A minibinder at the surface of an amino-acid acetyltransferase

The starting design is a 77-residue minibinder that lays a helix and a strand against an amino-acid acetyltransferase from Gammaproteobacteria. Nothing described here has been made or assayed; structures and binding effects alike are computed.

Target sequence: MKERSTELVQGFRHSVPYINTHRGKTFVVMLGGEAIEHENFSSIVNDIGLLHSLGIRLVVVYGARPQIDANLAQHNYEPIYHKHTRVTDAHTLELVKQAAGLLQLDITARLSMSLNNTPLQGAHINVVSGNFIIAQPLGVDDGVDYCHSGRIRRIDEEAIHRQLDSKAIVLIGPVAYR

Starting design: DIDEELLLLALLILSLLFDDDDDDDGDDEVVVIIQSSKDEAEEYEKAIEKKKKKKKARVIFIDDDGEVIGEKKYKKN

A model of the two together, with the target as the first chain:
């Protein structure tokens, strides 16, 4: 049992008392890629698992920019940004998918095992990913083609609701579908 | 430097998922938990202030240890 997760849960409950009393509420948890790399990330994962065990419906939204940039650097590919948005050609997209895909699997595994050394051992957590976010290309701006970088065109909220109703944690990352 | 695209996605998901037309305005509050530094939290607050909010929102900022470092409530606008 991690003493740190116990203190975090107590602190969270004292700070948001009305949330503790309402099963069925939906939380959106936003995690940047830097946070995912910290050694304390396991404590955040454990708290998400505990919130889920309390009956809270959870959507976890994660970023992967540091992981994507590291993978691009490892392949000697320098990231190109125009107005703070990555230009994503076909080769860049492959490396983006590699980094984001690995991170998706890692987060899924960690969430699935978040309660294993607690009194809630034996409860299982379903984590689902899918094509909930549909994107469209940004196109060309000031002569710069963004290639595969896009913006949100549509969110399949009904599909997300179905997964939350089945008591799954919905995991959404930076790679969207067309 | 904040990730505005990720924030927009989180807020849009929250707004769409909490479409509850039958609820009382005073009792219907949505919750977003954002992991950030204190400096990033201030930037996120400014960005959230600029966005149109379809519902009341309670935004809770946590650090990389998961400790609450801030909380802000936003009204529908």
């Amino acid at each position: 049992m991690k003493e740190r997760s116990t203190e975090l849960v107590q602190g969270f409950r004292h700070s948001v008392p009305y949330i503790n009393t309402h099963r069925g509420k939906t939380f959106v948890v936003m995690l940047g890629g830097e946070a995912i790399e910290h050694e304390n990330f396991s404590s955040i994962v454990n708290d998400i698992g505990l919130l889920h065990s309390l009956g809270i419906r959870l959507v976890v939204v994660y970023g992967a920019r540091p992981q994507i940039d590291a993978n691009l650097a490892q392949h000697n590919y320098e990231p190109i940004y125009h107005k703070h948005t990555r230009v994503t050609d076909a080769h860049t997209l492959e490396l983006v998918k590699q980094a984001a895909g690995l991170l998706q699997l890692d987060i899924t595994a960690r969430l699935s095992m978040s309660l294993n050394n607690t009194p809630l051992q034996g409860a299982h957590i379903n984590v689902v990913s899918g094509n909930f976010i549909i994107a469209q290309p940004l196109g060309v701006d000031d002569g710069v083609d963004y290639c595969h970088s896009g913006r949100i065109r549509r969110i399949d909220e009904e599909a997300i609701h179905r997964q939350l109703d089945s008591k799954a944690i919905v995991l959404i990352g930076p790679v969207a579908y067309r | 430097d904040i990730d505005e695209e990720l924030l927009l996605l989180a807020l849009l998901i929250l707004s769409l998922l909490f479409d509850d037309d039958d609820d009382d305005d005073g009792d219907d509050e949505v919750v977003v938990i954002i992991q950030s530094s204190k400096d990033e939290a201030e930037e996120y607050e400014k960005a959230i202030e600029k966005k149109k909010k379809k519902k009341k929102a309670r935004v809770i900022f946590i650090d990389d240890d998961g400790e609450v470092i801030g909380e802000k409530k936003y009204k529908k606008n």

The binder's first helix turns L6, L7, L9, A10, I13, L14, L16 and L17 toward a largely hydrophobic face that includes target V28, M30, V59, V61, I152 and I155. Its first strand pairs with a target strand, with V31, I33 and Q35 making backbone hydrogen bonds along target V28 to M30. A binder loop carrying D64 and D65 lies near target H38 and N40. Each round makes one substitution in the parent sequence, meaning the best design so far.

Round 1 tests R58I in the binder's second strand, where the arginine only grazes target S15. The substitution is predicted to reduce affinity for the target. The isoleucine finds no steady partner, the binder shifts, and its L7, L14 and I33 lose contact with target M30, V28 and V29, respectively. This peripheral site may suit a long polar side chain better than a hydrophobic one.

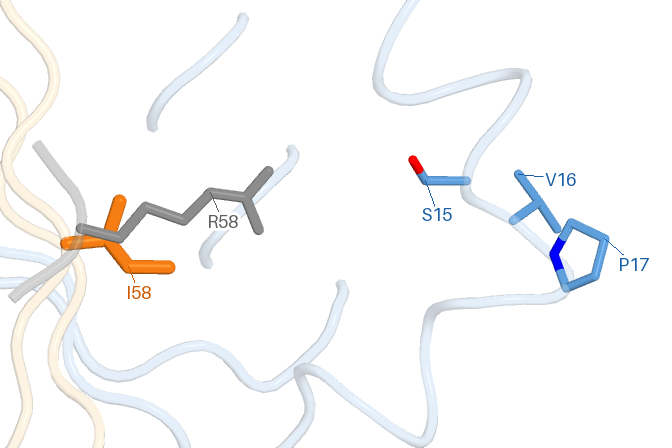
R58I near target S15, V16 and P17, with the old side chain gray, the new one orange and target residues blue. In every panel, a dashed line is a polar contact in that particular model; a bond that most other predictions lack is treated as absent in the text.

Round 2 makes L6V in the first helix, where the leucine rests against target M30, V61, Y62 and G63. For this binder, L6V is expected to hinder binding. The binder adopts a different pose, with the valine touching target I152 instead. Valine is shorter and less comfortable in a helix, and probably cannot fill the leucine's place.

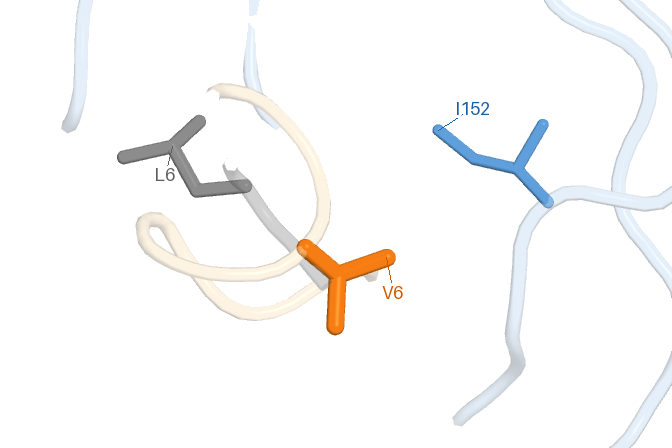
L6V beside target I152, with the old binder laid onto the new pose.

Round 3 introduces I13L at a helix position that meets target V59 and I172. With I13L installed, the design is predicted to be an equivalent binder, and the parent is retained. The leucine leans toward target I155, while binder Q35 picks up target L31. The patch seems able to accept either shape of aliphatic side chain.

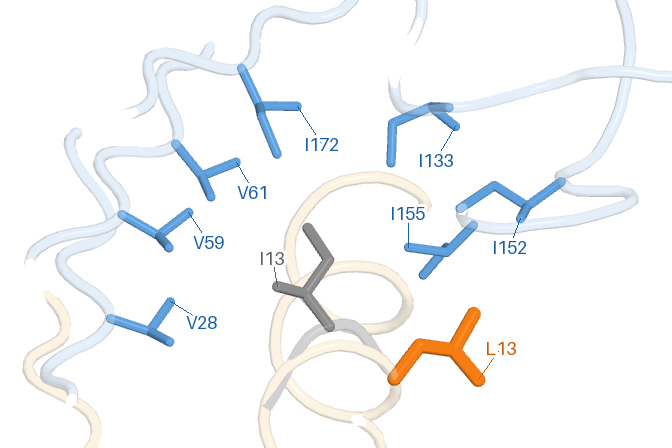
I13L among target V59, I155, I172 and their neighbors.

Round 4 returns to the arginine that skirts target S15, with R58Y. If R58Y is introduced, binding is expected to weaken. The tyrosine touches S15 just as lightly, and binder Q35 gains a contact with target L31. These contacts do not explain the loss, though neither uncharged replacement has matched arginine.

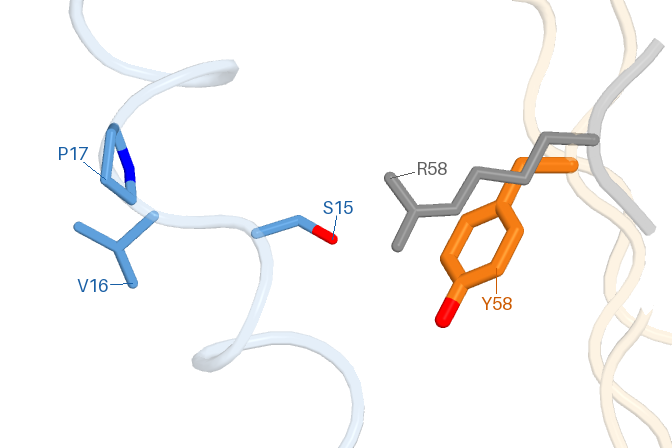
R58Y near target S15, V16 and P17.

Round 5 places D64Y in the loop after the second strand, where the aspartate lies against target H38. The D64Y form is predicted to perform better than the parent and becomes the new parent sequence. The tyrosine keeps H38 and also reaches target A35. Its broad ring probably covers surface that a short, charged side chain leaves open.

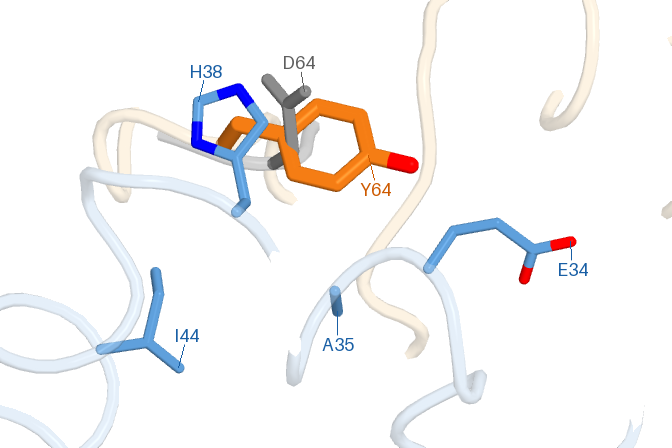
D64Y beside target E34, A35, H38 and I44.

Round 6 makes L9D, replacing a helix leucine in contact with target V61. The substitution reduces the predicted affinity. The pose shifts, the aspartate and binder L12 settle against target I152, and binder L7 and L17 lose target M30 and H161. The likely cost is that of drawing a carboxylate out of water and into nonpolar surroundings.

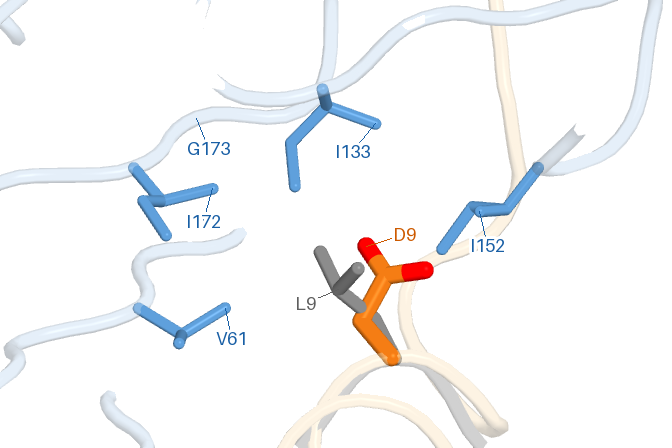
L9D among target V61, I133, I152 and I172.

Round 7 tests A10F, at a helix alanine that sits against target M30. In the model, A10F hinders binding. The ring touches target V28 as well as M30, and binder L9 and L12 gain contacts around target I152, but binder L7 loses M30. A bulky group here may disturb the seating of the helix by more than its added contacts are worth.

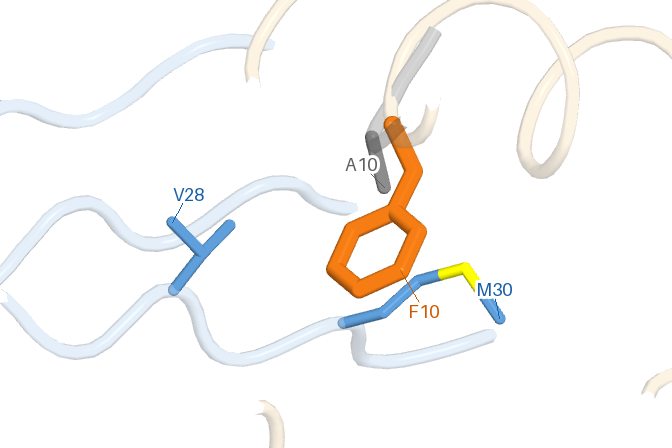
A10F beside target V28 and M30.

Round 8 introduces S36T just past the first strand, where the serine has no steady contact with the target. With S36T installed, the design is predicted to be a superior binder, and the parent now carries D64Y+S36T. The threonine has no steady partner either, although binder L12 now meets target I152 and I155. The effect appears indirect; perhaps the branched side chain steadies the end of the strand.

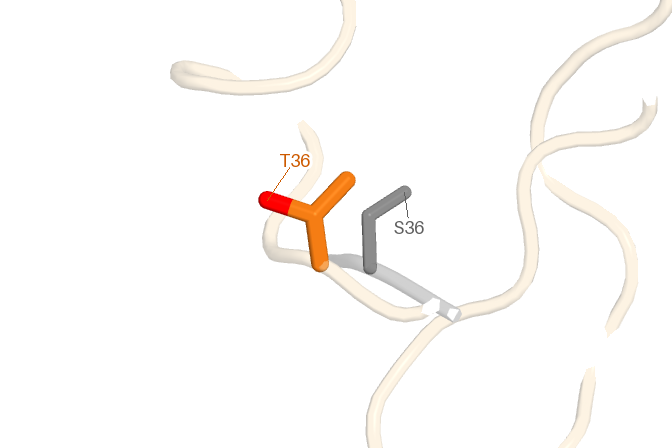
S36T, with no target residue close enough to be drawn.

Round 9 makes E4Y near the start of the helix, where the glutamate has no lasting target partner. If E4Y is introduced, binding is expected to weaken greatly. The tyrosine lies against target I133, I152 and P174 through A176 and hydrogen bonds to the backbone there, while binder D1 forms a salt bridge with target K97. However, the binder shifts, and its L7 and I33 lose target M30 and V29. The new site seems to draw it away from its central contacts.

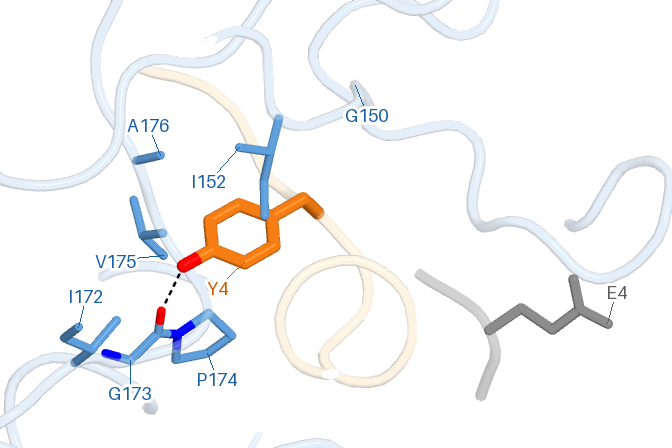
E4Y near target I152 and G173 through A176, with the old binder laid onto the new pose.

Round 10 tries L6Y, replacing the leucine lodged among target M30, V61, Y62 and G63. The L6Y form is predicted to perform far worse than the parent. In a shifted pose, the tyrosine keeps M30 but trades the rest for target L31 and G32, hydrogen bonding to the G32 backbone. The ring is probably too large for the space that leucine fills.

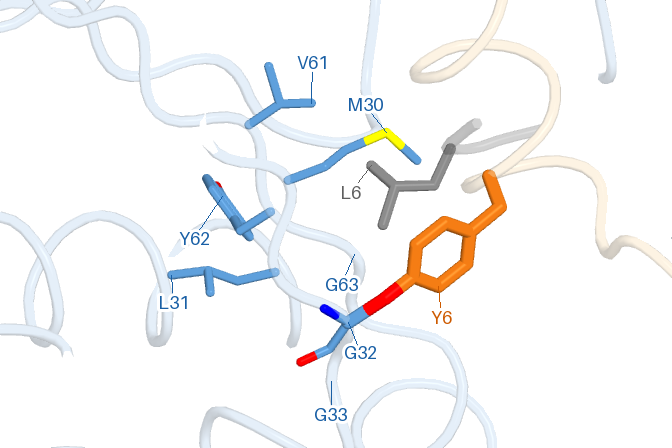
L6Y among target M30, L31, G32 and V61 through G63.

Round 11 introduces I13Q at the isoleucine touching target V59 and I172. The substitution is predicted to reduce affinity sharply. The glutamine lies against target V28 and V59, the pose moves, and binder L17 loses target H161. Since leucine is tolerated here, the likely trouble is a polar amide among side chains that cannot hydrogen bond to it.

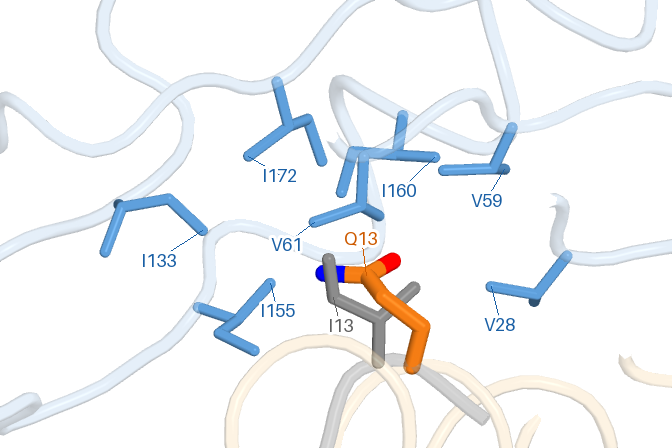
I13Q among target V28, V59, I155 and I172.

Round 12 makes L9E, where the parent's leucine contacts target V61 and I133. For this binder, L9E is expected to hinder binding severely. The glutamate has no steady contact, and in the shifted pose binder L6 loses target V61, Y62 and G63. Binder E5 gains a salt bridge with target R65 and binder I62 meets target F12, evidently without compensating. As with aspartate, the charge appears incompatible with this hydrophobic patch.

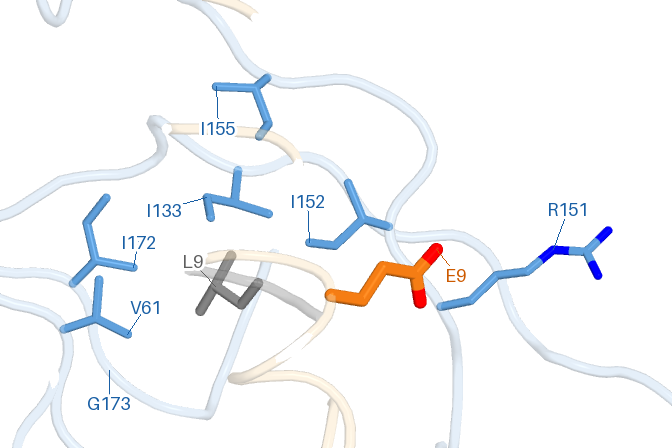
L9E near target V61, I133, I152 and I172.

Round 13 tests D19E in the loop after the first helix, where the aspartate makes no sustained target contact. With D19E installed, the design should bind about as well in the model, so the parent stands. The glutamate is likewise unengaged, and binder E29 loses its contact with target K25 at no apparent cost. Lengthening an acidic side chain probably matters little here.

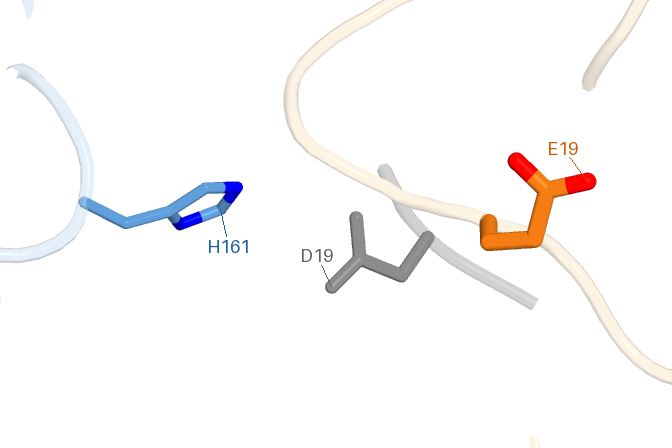
D19E near target H161.

Round 14 introduces A10R at the alanine facing target M30. If A10R is introduced, predicted binding weakens greatly. The arginine finds no stable partner and the binder shifts, its V32 gaining target V28 while its L6 loses target M30, V61 and Y62. Together with the phenylalanine result, this suggests that the position has little room, with charge perhaps adding to the penalty.

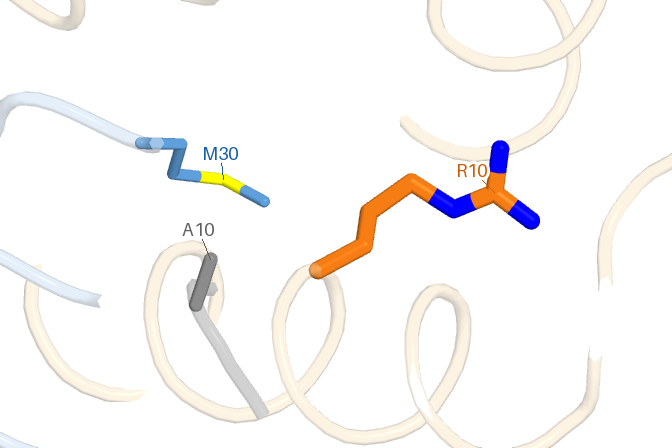
A10R beside target M30, with the old binder laid onto the new pose.

Round 15 makes G66A at a loop glycine that brushes target T6. The G66A form is predicted to perform worse than the parent. The alanine only skims target I44 and D47. Binder E29 loses target K25, but that also happens in the neutral D19E round, so the contacts explain little. The loop may need a backbone conformation that glycine adopts more easily.

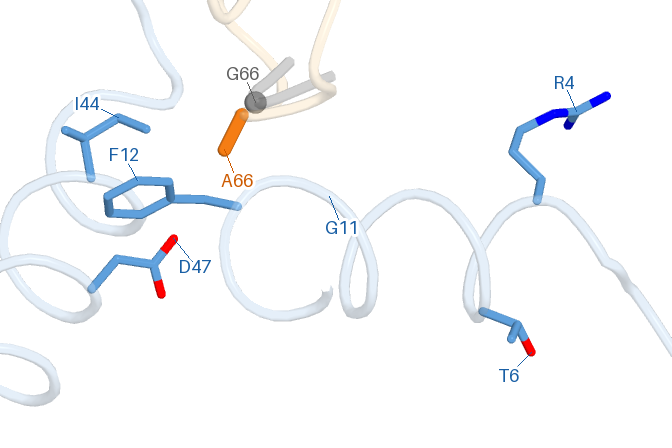
G66A near target T6, I44 and D47.

Round 16 tries L6A, trimming the leucine that spans target M30, V61, Y62 and G63. The substitution is predicted to reduce affinity. The alanine retains only M30, and although binder L9 gains target I172, binder A10 and L12 lose target M30 and I155. With smaller and larger replacements both disfavored, leucine appears to match the size of this site.

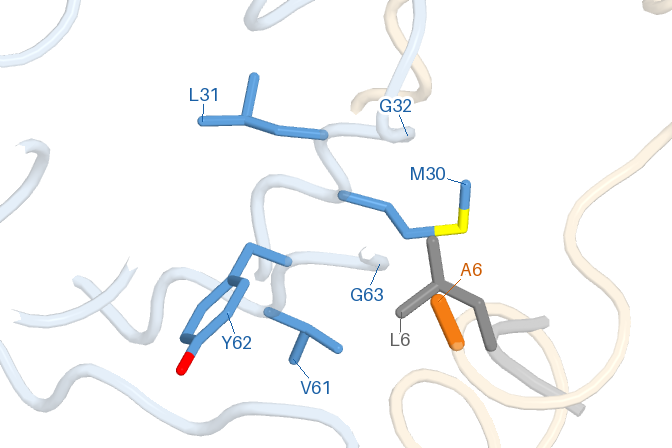
L6A among target M30 and V61 through G63.

Round 17 introduces Q35I in the first strand, where the glutamine hydrogen bonds through its backbone to target M30 and touches target A35 and I44. For this binder, Q35I is predicted to help binding, and it joins the parent sequence. The isoleucine keeps the backbone bond and nestles against target L31 and I44. Binder V31 adds a backbone bond to target T26, and binder I33 and I62 meet target F12, though binder I13 loses target I172. Isoleucine favors strands and suits these nonpolar neighbors, which probably firms up the pairing.

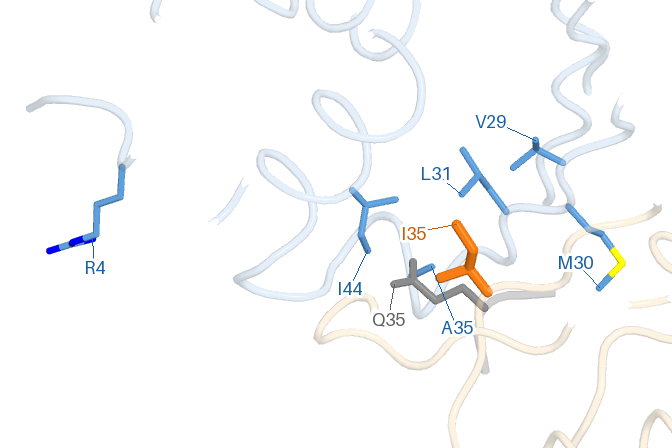
Q35I among target M30, L31, A35 and I44.

Round 18 tests A10F on this updated parent, whose alanine still rests against target M30. With A10F installed, the design is predicted to be an inferior binder. The ring contacts target V28, M30 and V61, and binder I13 and L14 gain hydrophobic partners. Yet binder L7 again loses M30, binder I33 loses target F27, and the backbone bond from binder V31 to target T26 disappears. Crowding at the helix seems to disturb the neighboring strand as well.

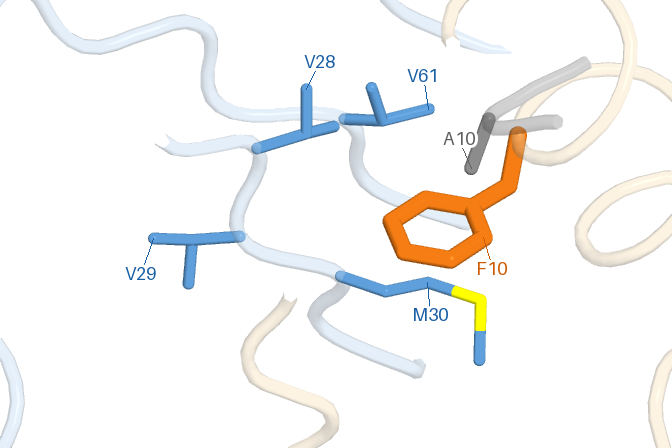
A10F beside target V28, V29, M30 and V61.

The best design overall carries S36T+Q35I+D64Y. It is predicted to bind far better than the starting design, and its interface is modelled with confidence.

Final design: DIDEELLLLALLILSLLFDDDDDDDGDDEVVVIIITSKDEAEEYEKAIEKKKKKKKARVIFIDYDGEVIGEKKYKKN

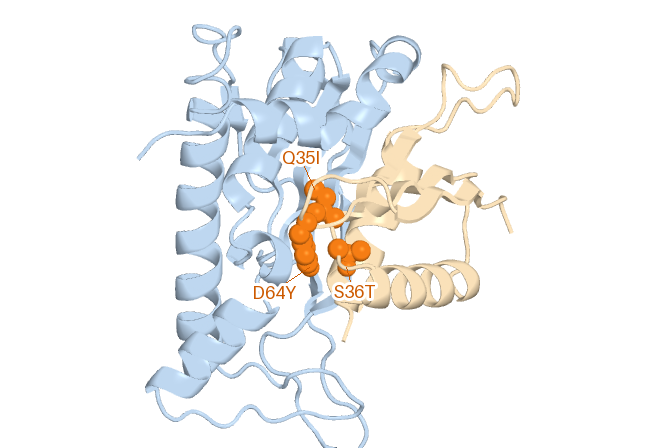
The final complex, with the target pale blue, the binder pale orange and the side chains that differ from the start as orange spheres.

For this target, the predictions favor a hydrophobic helix seated beside a paired strand. On the binder's helix, they favor leucine at position 6 against target M30 and V61 through G63, a nonpolar residue such as leucine at 9 against target V61, I133 and I152, a small residue at 10 over target M30, and isoleucine or leucine at 13. On the strand, binder V31, I33 and I35 supply backbone hydrogen bonds and nonpolar side chains, with I35 facing target L31 and I44. At the margins of the binder, tyrosine is preferred at 64 beside target A35 and H38, along with threonine at 36, arginine at 58 and glycine at 66.

The predictions disfavor acidic residues at binder position 9, a polar amide at 13, bulk at 10, resizing the leucine at 6, and tyrosine at 4. New contacts alone are a poor guide, since substitutions that gain them while disturbing the helix around target M30 are predicted to bind less well.